The target is a BMC domain-containing protein from Bacillota.

Target (residues written without a prefix): MLNCELIHNPSPGSLQILKRKIHDRELAAYLETHRVEAVGLIQGQLAKILVAADIAEKVANVMVTEIAGSCPQHITMIAVFGSTSAVKVAIEAVQKRG

Starting antibody Fv (chains H: and L:, each numbered sequentially): VH: QVQLQQPGAELVKPGASVKLSCKASGYTFTSYVMHWVKQRPGRGLEWIGRIFTGPSRIKYNEKFKSKATLTVDKPSSTAYMQLSSLTSEDSAVYYCARGWTIPPDSFQYWGQGTTVTVSS VL: QAVVTQESALTTSPGETVTLTCRSSTGAVTEGHEPNWVQEKPDHLFTGLIGGTSNRLPGVPARFSGSLIGNKAALTITGAQTEDEAIYFCALVYNGLYVFGGGTKLTVL

This is the structural model for those sequences.
């Protein structure tokens, strides 16, 4: 089961929380210089999250990265960055595949 | 002022490779996407692929996956496209185009294009 | 493979409103196709006009607007000017990949 959430026009504070949890240094630096229109958050078990990441990158013009967690066992989150329409397309495709 | 400088022409032989350059200035190179587009007379525009120059995320048109290779050199603010195993079908004008800073993506600024001529 | 279709040519007069369209072979054009509009003037001078359906890019005159009309993406020029004579390309996104239309030659007489 995947938990999917959408943030439209994320606040500066919510973006700072997200950036601290992104290990990809070049992506984090990219986000410092860009306004982010939408963020999709997808959380679930690792195997399903890897499938979700692959689906999202293939079906929409988005960037995908893991969001580091502090304590979940086998629970992982990814973030999907893009336009509102691209993130919605990605989330819908992920939800259809499970 | 945003500028994308491309060489005007390249004359190459069939079977060879060529590496096309796109020198960017007037903006923070690593903060934008760079697209590559092919134009042949009567064939319109074909999108080849794009690279997010900061996080180095690349996407190719399936038609061009075995033909084109996109790279960047961040210190020189230069994007490159290498075309391999050239044939007459590769004779065209090739453009780099910078996208928008914020999604959705765009084709905001364009280079003047490099005319590649593949002659036997 | 998706095909993006545009009018081959349109003629208008200065001051008139003209609408260029962009059709998808796969069905209705939606915001998820992220329609883009690009202008080509003589000597291969390309300029982006619209991204993501309706977002006018910086420096683009206000007479250019983008929208979805019916099942198509549309570029509307309200009060066309002689310098708007150009070729206009649209591009649509399919599975994260861009496909350009064949272009519309706009003549302003």
């Amino acid at each position: 089961m995947l938990n999917c959430e959408l943030i439209h026009n994320p606040s500066p504070g919510s973006l700072q929380i997200l950036k601290r949890k992104i290990h990809d240094r070049e992506l984090a630096a990219y986000l410092e210089t860009h306004r982010v229109e939408a963020v999709g958050l997808i959380q679930g078990q690792l195997a399903k999250i890897l499938v979700a990441a692959d689906i999202a990158e293939k079906v929409a013009n988005v960037m995908v990265t893991e969001i580091a967690g502090s304590c979940p066992q086998h629970i992982t989150m990814i973030a999907v960055f893009g336009s509102t329409s691209a993130v919605k397309v990605a989330i819908e495709a992920v939800q259809k595949r499970g | 002022q945003v500028q994308l400088q491309q060489p005007g022409a390249e004359l190459v032989k069939p079977g060879a490779s060529v590496k096309l350059s796109c020198k960017a200035s007037g903006y923070t190179f690593t903060s934008y996407v760079m697209h590559w587009v092919k134009q042949r007379p009567g064939r319109g525009l074909e999108w080849i692929g794009r690279i997010f120059t900061g996080p180095s995320r690349i996407k190719y048109n399936e038609k061009f996956k075995s033909k084109a290779t996109l790279t960047v050199d961040k210190p020189s603010s230069t994007a490159y496209m290498q075309l391999s195993s050239l044939t007459s079908e590769d004779s065209a004008v090739y453009y780099c185009a910078r996208g928008w800073t914020i999604p959705p993506d765009s084709f905001q600024y364009w280079g003047q294009g490099t005319t590649v001529t593949v002659s036997s | 493979q998706a095909v993006v279709t545009q009018e081959s040519a349109l003629t208008t007069s200065p001051g008139e409103t003209v609408t260029l369209t962009c059709r998808s072979s796969t069905g209705a054009v939606t915001e998820g196709h992220e329609p883009n509009w690009v202008q080509e003037k003589p000597d291969h001078l390309f300029t982006g006009l619209i991204g993501g359906t309706s977002n006018r890019l910086p420096g683009v005159p206000a007479r250019f607007s983008g929208s979805l009309i019916g099942n198509k993406a549309a570029l509307t020029i309200t009060g066309a000017q002689t310098e708007d004579e150009a070729i206009y390309f649209c591009a649509l996104v399919y599975n994260g990949l861009y496909v350009f239309g064949g272009g519309t030659k706009l003549t302003v007489l």

All structures and binding effects here are computer predictions, not measurements.

## Mutant 1

Q: H:Ile102 packs against Arg35, while its CDR-H3 neighbor H:Pro103 grazes Arg35 and Glu37. Is predicted binding better with H:isoleucine 102 to phenylalanine and H:proline 103 to valine?

A: Yes, better, so this becomes the parent on which further mutations are made. H:Phe102 settles among Tyr30, Leu31, His34, Val36, Met63 and Phe81, and its backbone hydrogen-bonds to that of Glu37. H:Val103 stays peripheral. Filling this largely hydrophobic pocket probably drives the gain, though neither mutation is tested alone.

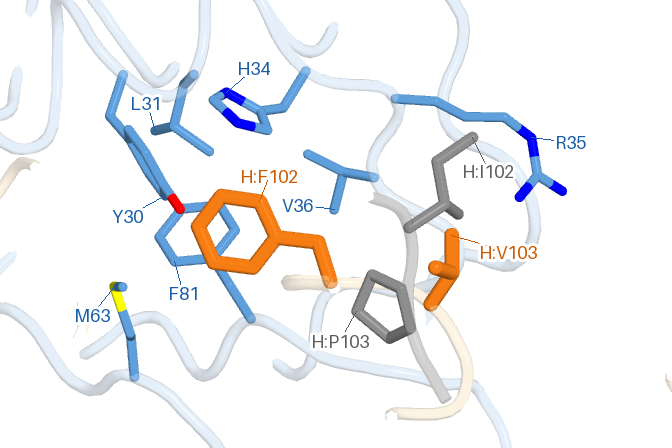
H:Ile102 to phenylalanine and H:Pro103 to valine near Tyr30, Val36 and Phe81, with old side chains gray, new ones orange and target residues blue. Here and below, any dashes link polar atoms that lie close in one sampled model; the text follows the consensus of the predictions, so the two can differ.

## Mutant 2

Q: In CDR-L3, L:Gly96 makes a backbone-to-backbone hydrogen bond with Val59, and L:Tyr98 brushes Asn61. Is predicted binding lower or higher after L:glycine 96 to alanine and L:tyrosine 98 to tryptophan?

A: Higher, and both carry forward. L:Ala96 keeps the Val59 bond, packs against Ala60 and adds a backbone hydrogen bond to Asn61. L:Trp98 remains marginal, so the likelier contributor is alanine, whose methyl may fit and steady the loop.

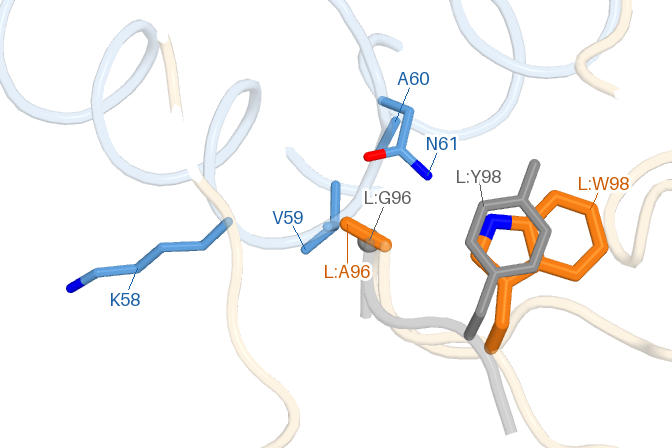
L:Gly96 to alanine and L:Tyr98 to tryptophan beside Val59, Ala60 and Asn61.

## Mutant 3

Q: L:Glu34 in CDR-L1 hydrogen-bonds to Ser83 and Ser85, and L:Ala96 lies against Val59, Ala60 and Asn61. Should L:glutamate 34 to histidine and L:alanine 96 to histidine go into affinity maturation?

A: No; they are predicted to undermine binding severely. The model cannot place this mutant reliably, so no contacts explain the result. Either ring might be too bulky for its site.

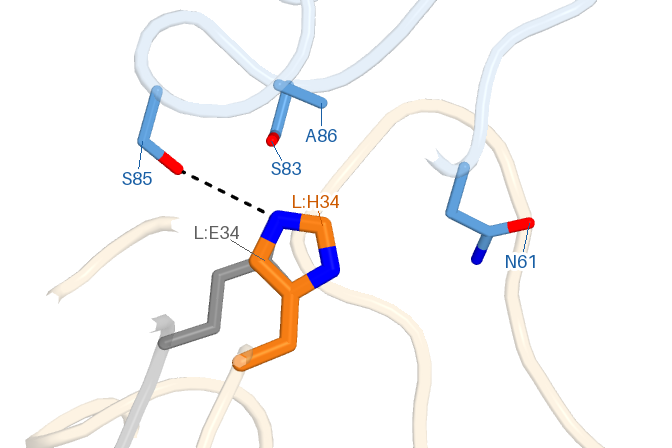
L:Glu34 to histidine near Asn61, Ser83, Ser85 and Ala86.

## Mutant 4

Q: L:Glu34 reaches Ser83 and Ser85 at the start of a target helix. Does L:glutamate 34 to glutamine reduce predicted binding?

A: Yes, it reduces it, and the parent stays. L:Gln34 bonds to Ser83 but not Ser85. Since the two side chains are similar in size, charge probably matters: a carboxylate is a strong hydrogen-bond acceptor and suits a helix's partially positive amino end.

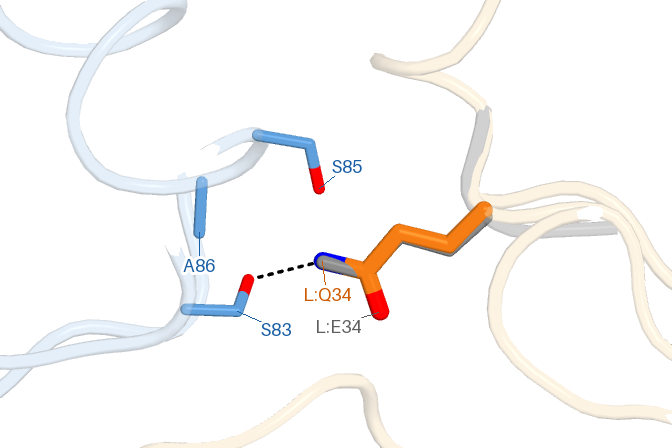
L:Glu34 to glutamine beside Ser83, Ser85 and Ala86.

## Mutant 5

Q: H:Ser31 in CDR-H1 packs against His34 and bonds to it through its backbone; L:Ala96 contacts Val59, Ala60 and Asn61. Keep, cut or indifferent on H:serine 31 to alanine with L:alanine 96 to glycine?

A: Cut; predicted binding worsens greatly. H:Ala31 retains only its backbone bond, and L:Gly96 only the Val59 bond. Losing the Ala60 and Asn61 contacts fits the idea that L:Ala96 helps, although the serine mutation may share the blame.

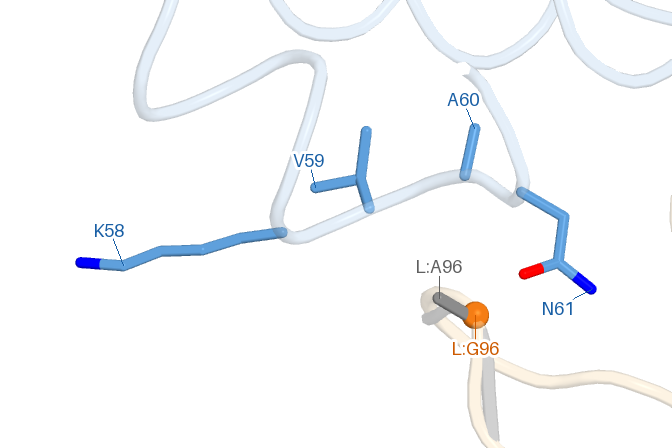
L:Ala96 to glycine beside Val59, Ala60 and Asn61.

## Mutant 6

Q: H:Phe102 fills the hydrophobic pocket, and L:Asn95 in CDR-L3 skims Lys58 and Val59. With H:phenylalanine 102 to glutamate and L:asparagine 95 to glutamate, is predicted binding at least as good as the parent's?

A: No, it falls far short. H:Glu102 contacts only Arg35, abandoning the pocket and the Glu37 bond, while L:Glu95 packs against Val59. Burying a charge is costly, so the vacated pocket is the likely problem.

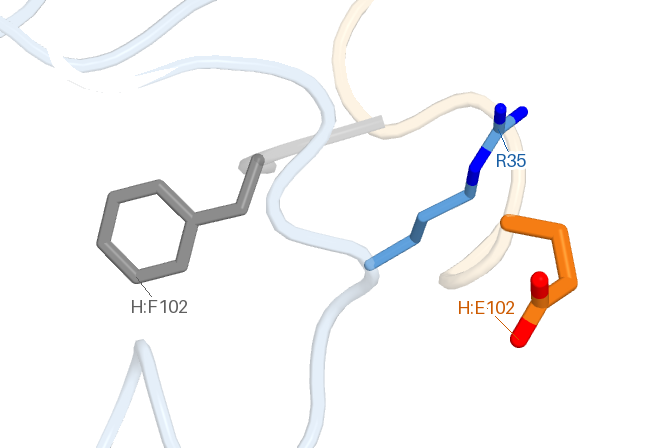
H:Phe102 to glutamate beside Arg35, with the old binder laid onto the new pose.

## Mutant 7

Q: H:Phe102 reaches Leu31 and His34 within the pocket, whereas H:Phe107, also in CDR-H3, has no lasting target contact. Does the model favor H:phenylalanine 102 to leucine with H:phenylalanine 107 to isoleucine?

A: No, predicted binding is much worse. H:Leu102 keeps Tyr30, Val36, Met63, Phe81 and the Glu37 bond but misses Leu31 and His34. L:Ala96 also loses its Asn61 bond. Leucine may underfill the pocket, or H:Ile107, still away from the target, may support the loop less well.

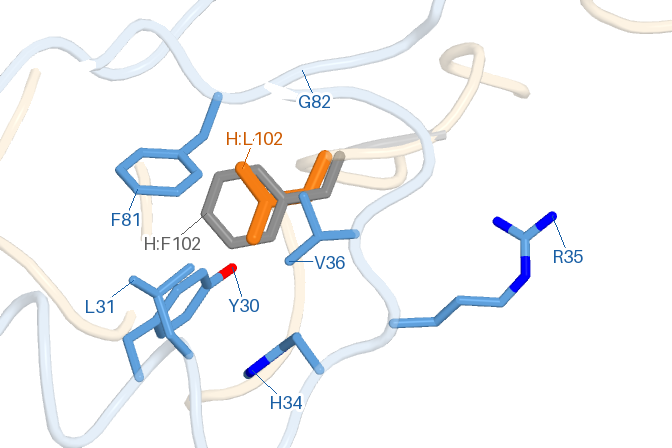
H:Phe102 to leucine among Tyr30, Leu31, His34, Val36 and Phe81.

## Mutant 8

Q: H:Phe52 in CDR-H2 rests on Met63, and L:Gly32 in CDR-L1 lies just within reach of Ser85 and Val89. Does predicted binding fall or rise after H:phenylalanine 52 to tryptophan and L:glycine 32 to leucine?

A: It rises, making this the new parent. H:Trp52 spreads across Asn61, Val62 and Met63, and L:Leu32 covers Ser85, Lys88 and Val89 on a helix face. Both add nonpolar packing, so either or both could be responsible.

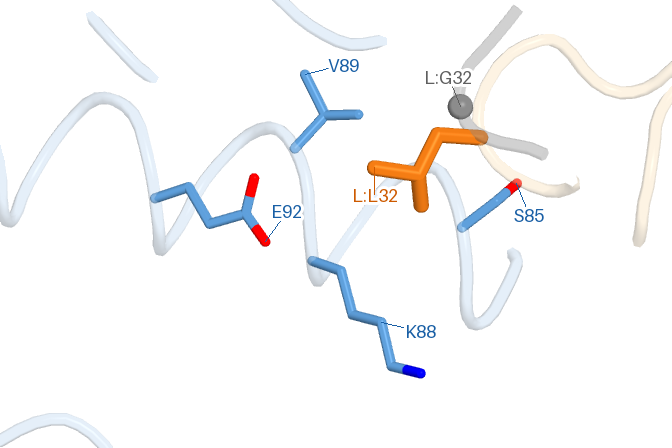
L:Gly32 to leucine against Ser85, Lys88, Val89 and Glu92.

## Mutant 9

Q: H:Ser31 now hydrogen-bonds to Tyr30 and His34 and packs against the latter; H:Pro55 in CDR-H2 rests on Met63. Do H:serine 31 to glycine and H:proline 55 to serine belong in the next round?

A: No; they appear to weaken modelled binding. H:Gly31 holds only a backbone bond to Tyr30, and H:Ser55 scarcely reaches Glu26 and Met63. Lost packing, or extra flexibility in either loop, could account for the decline.

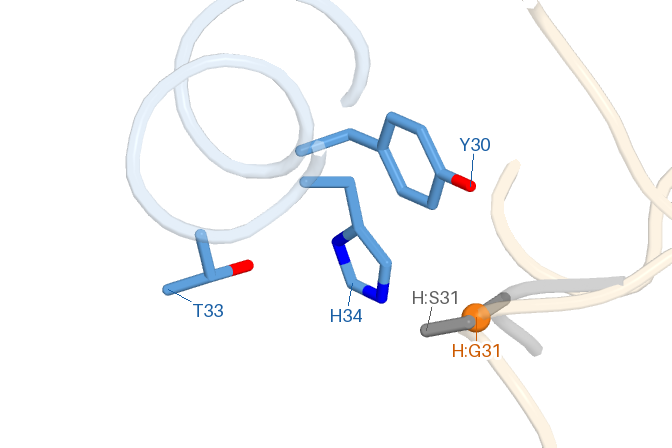
H:Ser31 to glycine beside Tyr30, Thr33 and His34.

## Mutant 10

Q: H:Pro104 in CDR-H3 packs against Glu37 and Ser83. Does H:proline 104 to asparagine weaken predicted binding?

A: Yes, greatly, so proline stays. H:Asn104 trades that packing for a hydrogen bond to Ser85, and L:Ala96 loses its Asn61 bond. Proline's rigid ring probably shapes the loop carrying H:Phe102, which a new polar contact cannot make up for.

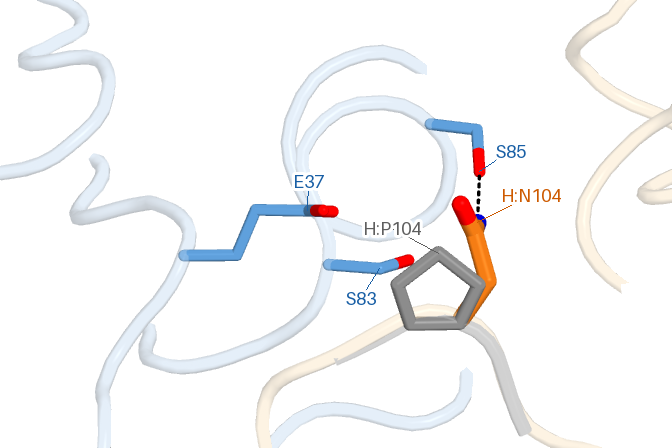
H:Pro104 to asparagine near Glu37, Ser83 and Ser85.

## Mutant 11

Q: H:Phe102 occupies the pocket, and L:Leu32 covers Ser85, Lys88 and Val89. What is the call on H:phenylalanine 102 to tyrosine with L:leucine 32 to serine?

A: Cut; predicted binding drops sharply. H:Tyr102 touches Tyr30, His34, Arg35 and Val36 but loses Leu31, Met63, Phe81 and the Glu37 bond, perhaps because its hydroxyl resists burial. L:Ser32 only grazes Val89. With both patches weakened, their separate costs are unknown.

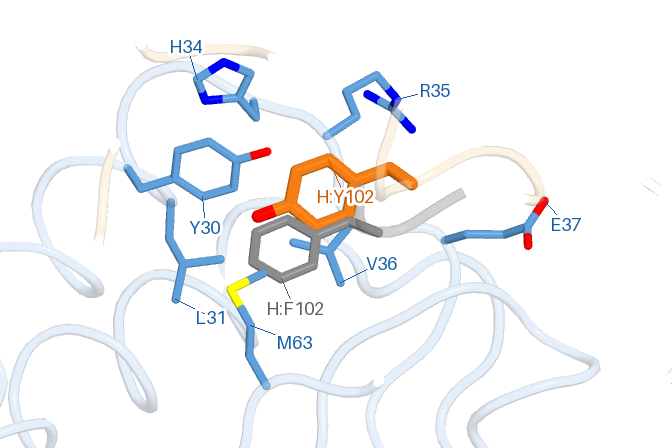
H:Phe102 to tyrosine among Tyr30, His34, Arg35, Val36 and Met63.

## Mutant 12

Q: H:Thr30 in CDR-H1 brushes Tyr30, part of the pocket around H:Phe102. Does a mutant with H:threonine 30 to histidine and H:phenylalanine 102 to serine at least match the parent?

A: No, its predicted binding is far below. H:Ser102 preserves the Glu37 backbone bond but none of the packing, and H:His30 only skims Tyr30 and His34. The backbone bond seems insufficient without a side chain filling the pocket.

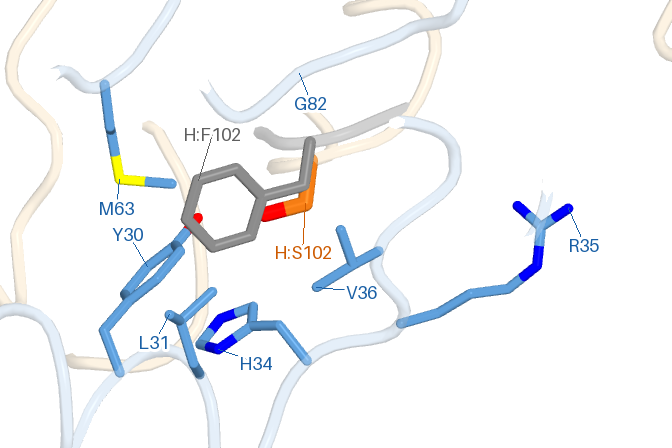
H:Phe102 to serine among Tyr30, Leu31, Val36 and Met63.

## Mutant 13

Q: H:Ser31 bonds to Tyr30 and His34, and L:Val93 in CDR-L3 lightly touches Asn61. Is binding expected to improve with H:serine 31 to lysine and L:valine 93 to tyrosine?

A: No, it is predicted to be much worse. H:Lys31 keeps the backbone bonds and packing but loses serine's side-chain bond to His34. L:Tyr93 presses against Ala60 and Asn61, while H:Trp52 loses Asn61, H:Arg57 its salt bridge with Glu57, and H:Lys59 its Lys58 bond. Tyrosine may crowd these neighbors, though lysine could also contribute.

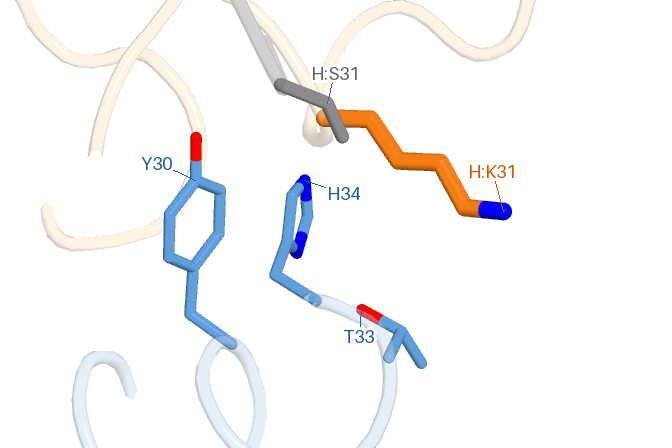
H:Ser31 to lysine beside Tyr30, Thr33 and His34.

## Mutant 14

Q: H:Lys59 in CDR-H2 hydrogen-bonds to the backbone of Glu57 and Lys58. Is modelled binding lower or higher after H:lysine 59 to histidine?

A: Much lower, so lysine stays. H:His59 bonds only to Glu57; L:Leu32 also loses Val89, and L:Ala96 its Asn61 bond. Lysine's long, positive side chain probably suits the exposed carbonyls at this helix end better than a short, mostly neutral ring does.

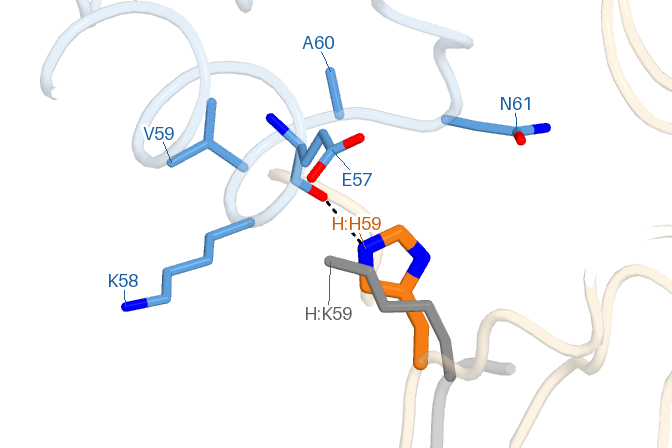
H:Lys59 to histidine near Glu57, Lys58 and Ala60.

## Mutant 15

Q: H:Ser31 engages Tyr30 and His34, and neighboring H:Tyr32 just brushes Tyr30. Should H:serine 31 to methionine and H:tyrosine 32 to asparagine be taken into maturation?

A: Optional; predicted binding seems unaffected, and the parent is retained. H:Met31 merely grazes Tyr30, and H:Asn32 makes no persistent contact. Serine's bonds therefore look dispensable, which shifts suspicion toward its partner mutations in mutants 5, 9 and 13. The bond from L:Glu34 to Ser85 also disappears, so that loss alone is unlikely to explain mutant 4.

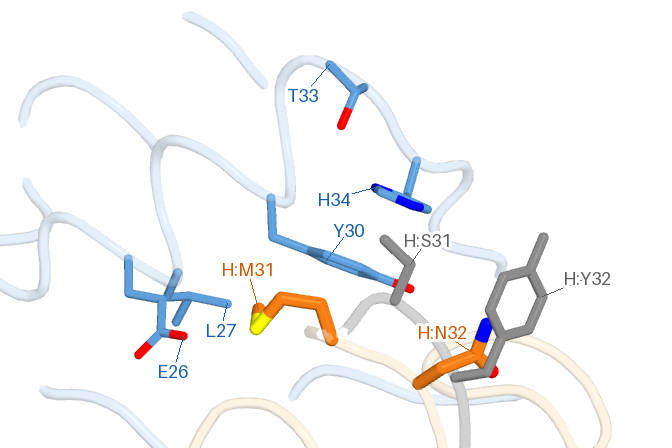
H:Ser31 to methionine and H:Tyr32 to asparagine near Tyr30, Thr33 and His34.

## Mutant 16

Q: H:Ser31 sits against His34, and H:Arg50 in CDR-H2 hydrogen-bonds to Asn61. Do H:serine 31 to phenylalanine and H:arginine 50 to tyrosine reduce predicted binding?

A: No, it holds, and the parent is unchanged. H:Phe31 keeps the backbone bonds and packs against Thr33 and His34. H:Tyr50 both bonds to and packs against Asn61. Meanwhile H:Trp52 loses Asn61, and H:Arg57 swaps its salt bridge for bonds to the target backbone. Gains and losses may cancel.

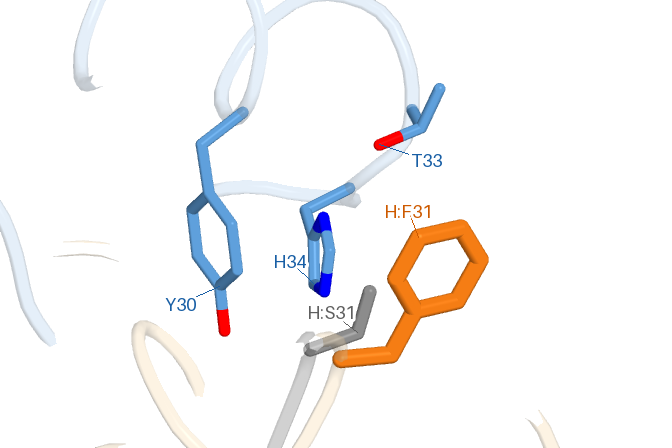
H:Ser31 to phenylalanine beside Tyr30, Thr33 and His34.

## Mutant 17

Q: H:Pro55 in CDR-H2 packs only against Met63. Keep, cut or indifferent on H:proline 55 to phenylalanine?

A: Keep; predicted binding improves. H:Phe55 spans Leu27, Tyr30 and Met63, and H:Phe102 gives up His34 while gaining Leu27 and Gly82. The added ring likely extends the hydrophobic cluster. Together with the serine in mutant 9, this suggests that nonpolar surface matters more here than proline's rigidity.

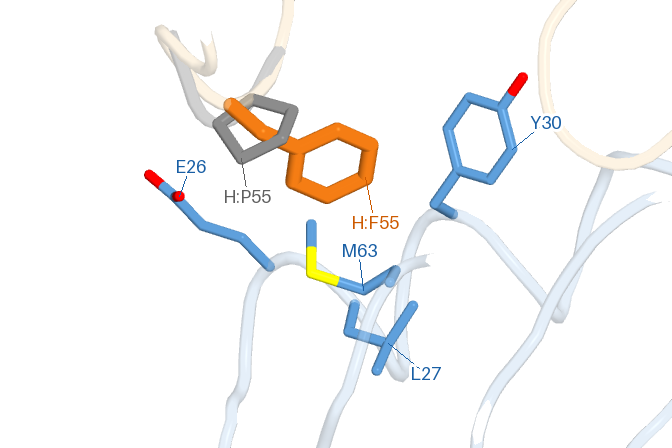
H:Pro55 to phenylalanine among Glu26, Leu27, Tyr30 and Met63.

## What the target wants

Mutant 17 is the best design overall, predicted to bind far better than the start, with a confidently modelled interface. It carries H:Trp52, H:Phe55, H:Phe102, H:Val103, L:Leu32, L:Ala96 and L:Trp98.

Final design: VH: QVQLQQPGAELVKPGASVKLSCKASGYTFTSYVMHWVKQRPGRGLEWIGRIWTGFSRIKYNEKFKSKATLTVDKPSSTAYMQLSSLTSEDSAVYYCARGWTFVPDSFQYWGQGTTVTVSS VL: QAVVTQESALTTSPGETVTLTCRSSTGAVTELHEPNWVQEKPDHLFTGLIGGTSNRLPGVPARFSGSLIGNKAALTITGAQTEDEAIYFCALVYNALWVFGGGTKLTVL

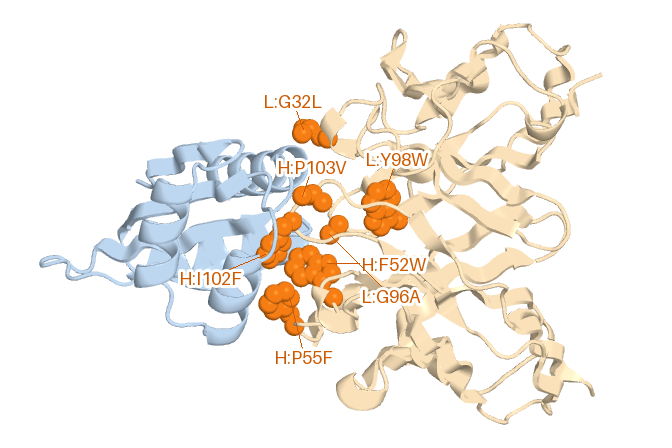
The final complex, with the target pale blue, the binder pale orange and side chains that differ from the start as orange spheres.

The predictions favor an aromatic cluster on the hydrophobic surface formed by Leu27, Tyr30, Leu31, Val36, Met63 and Phe81. H:Phe102 fills the pocket, with H:Phe55 and H:Trp52 alongside and H:Pro104 probably shaping its loop. They also favor a nonpolar L:Leu32 against Lys88 and Val89, and a small L:Ala96 against Val59, Ala60 and Asn61.

Among polar contacts, the predictions favor positive H:Lys59 at the backbone of Glu57 and Lys58, and negative L:Glu34 by Ser83 and Ser85. Position H:31 appears tolerant.

Single mutations argue against replacing H:Lys59 with histidine, L:Glu34 with glutamine or H:Pro104 with asparagine. Paired mutations, which are less conclusive, argue against smaller, charged or hydroxyl-bearing residues at H:102, serine at H:55 or L:32, and bulky rings at L:93 or L:96.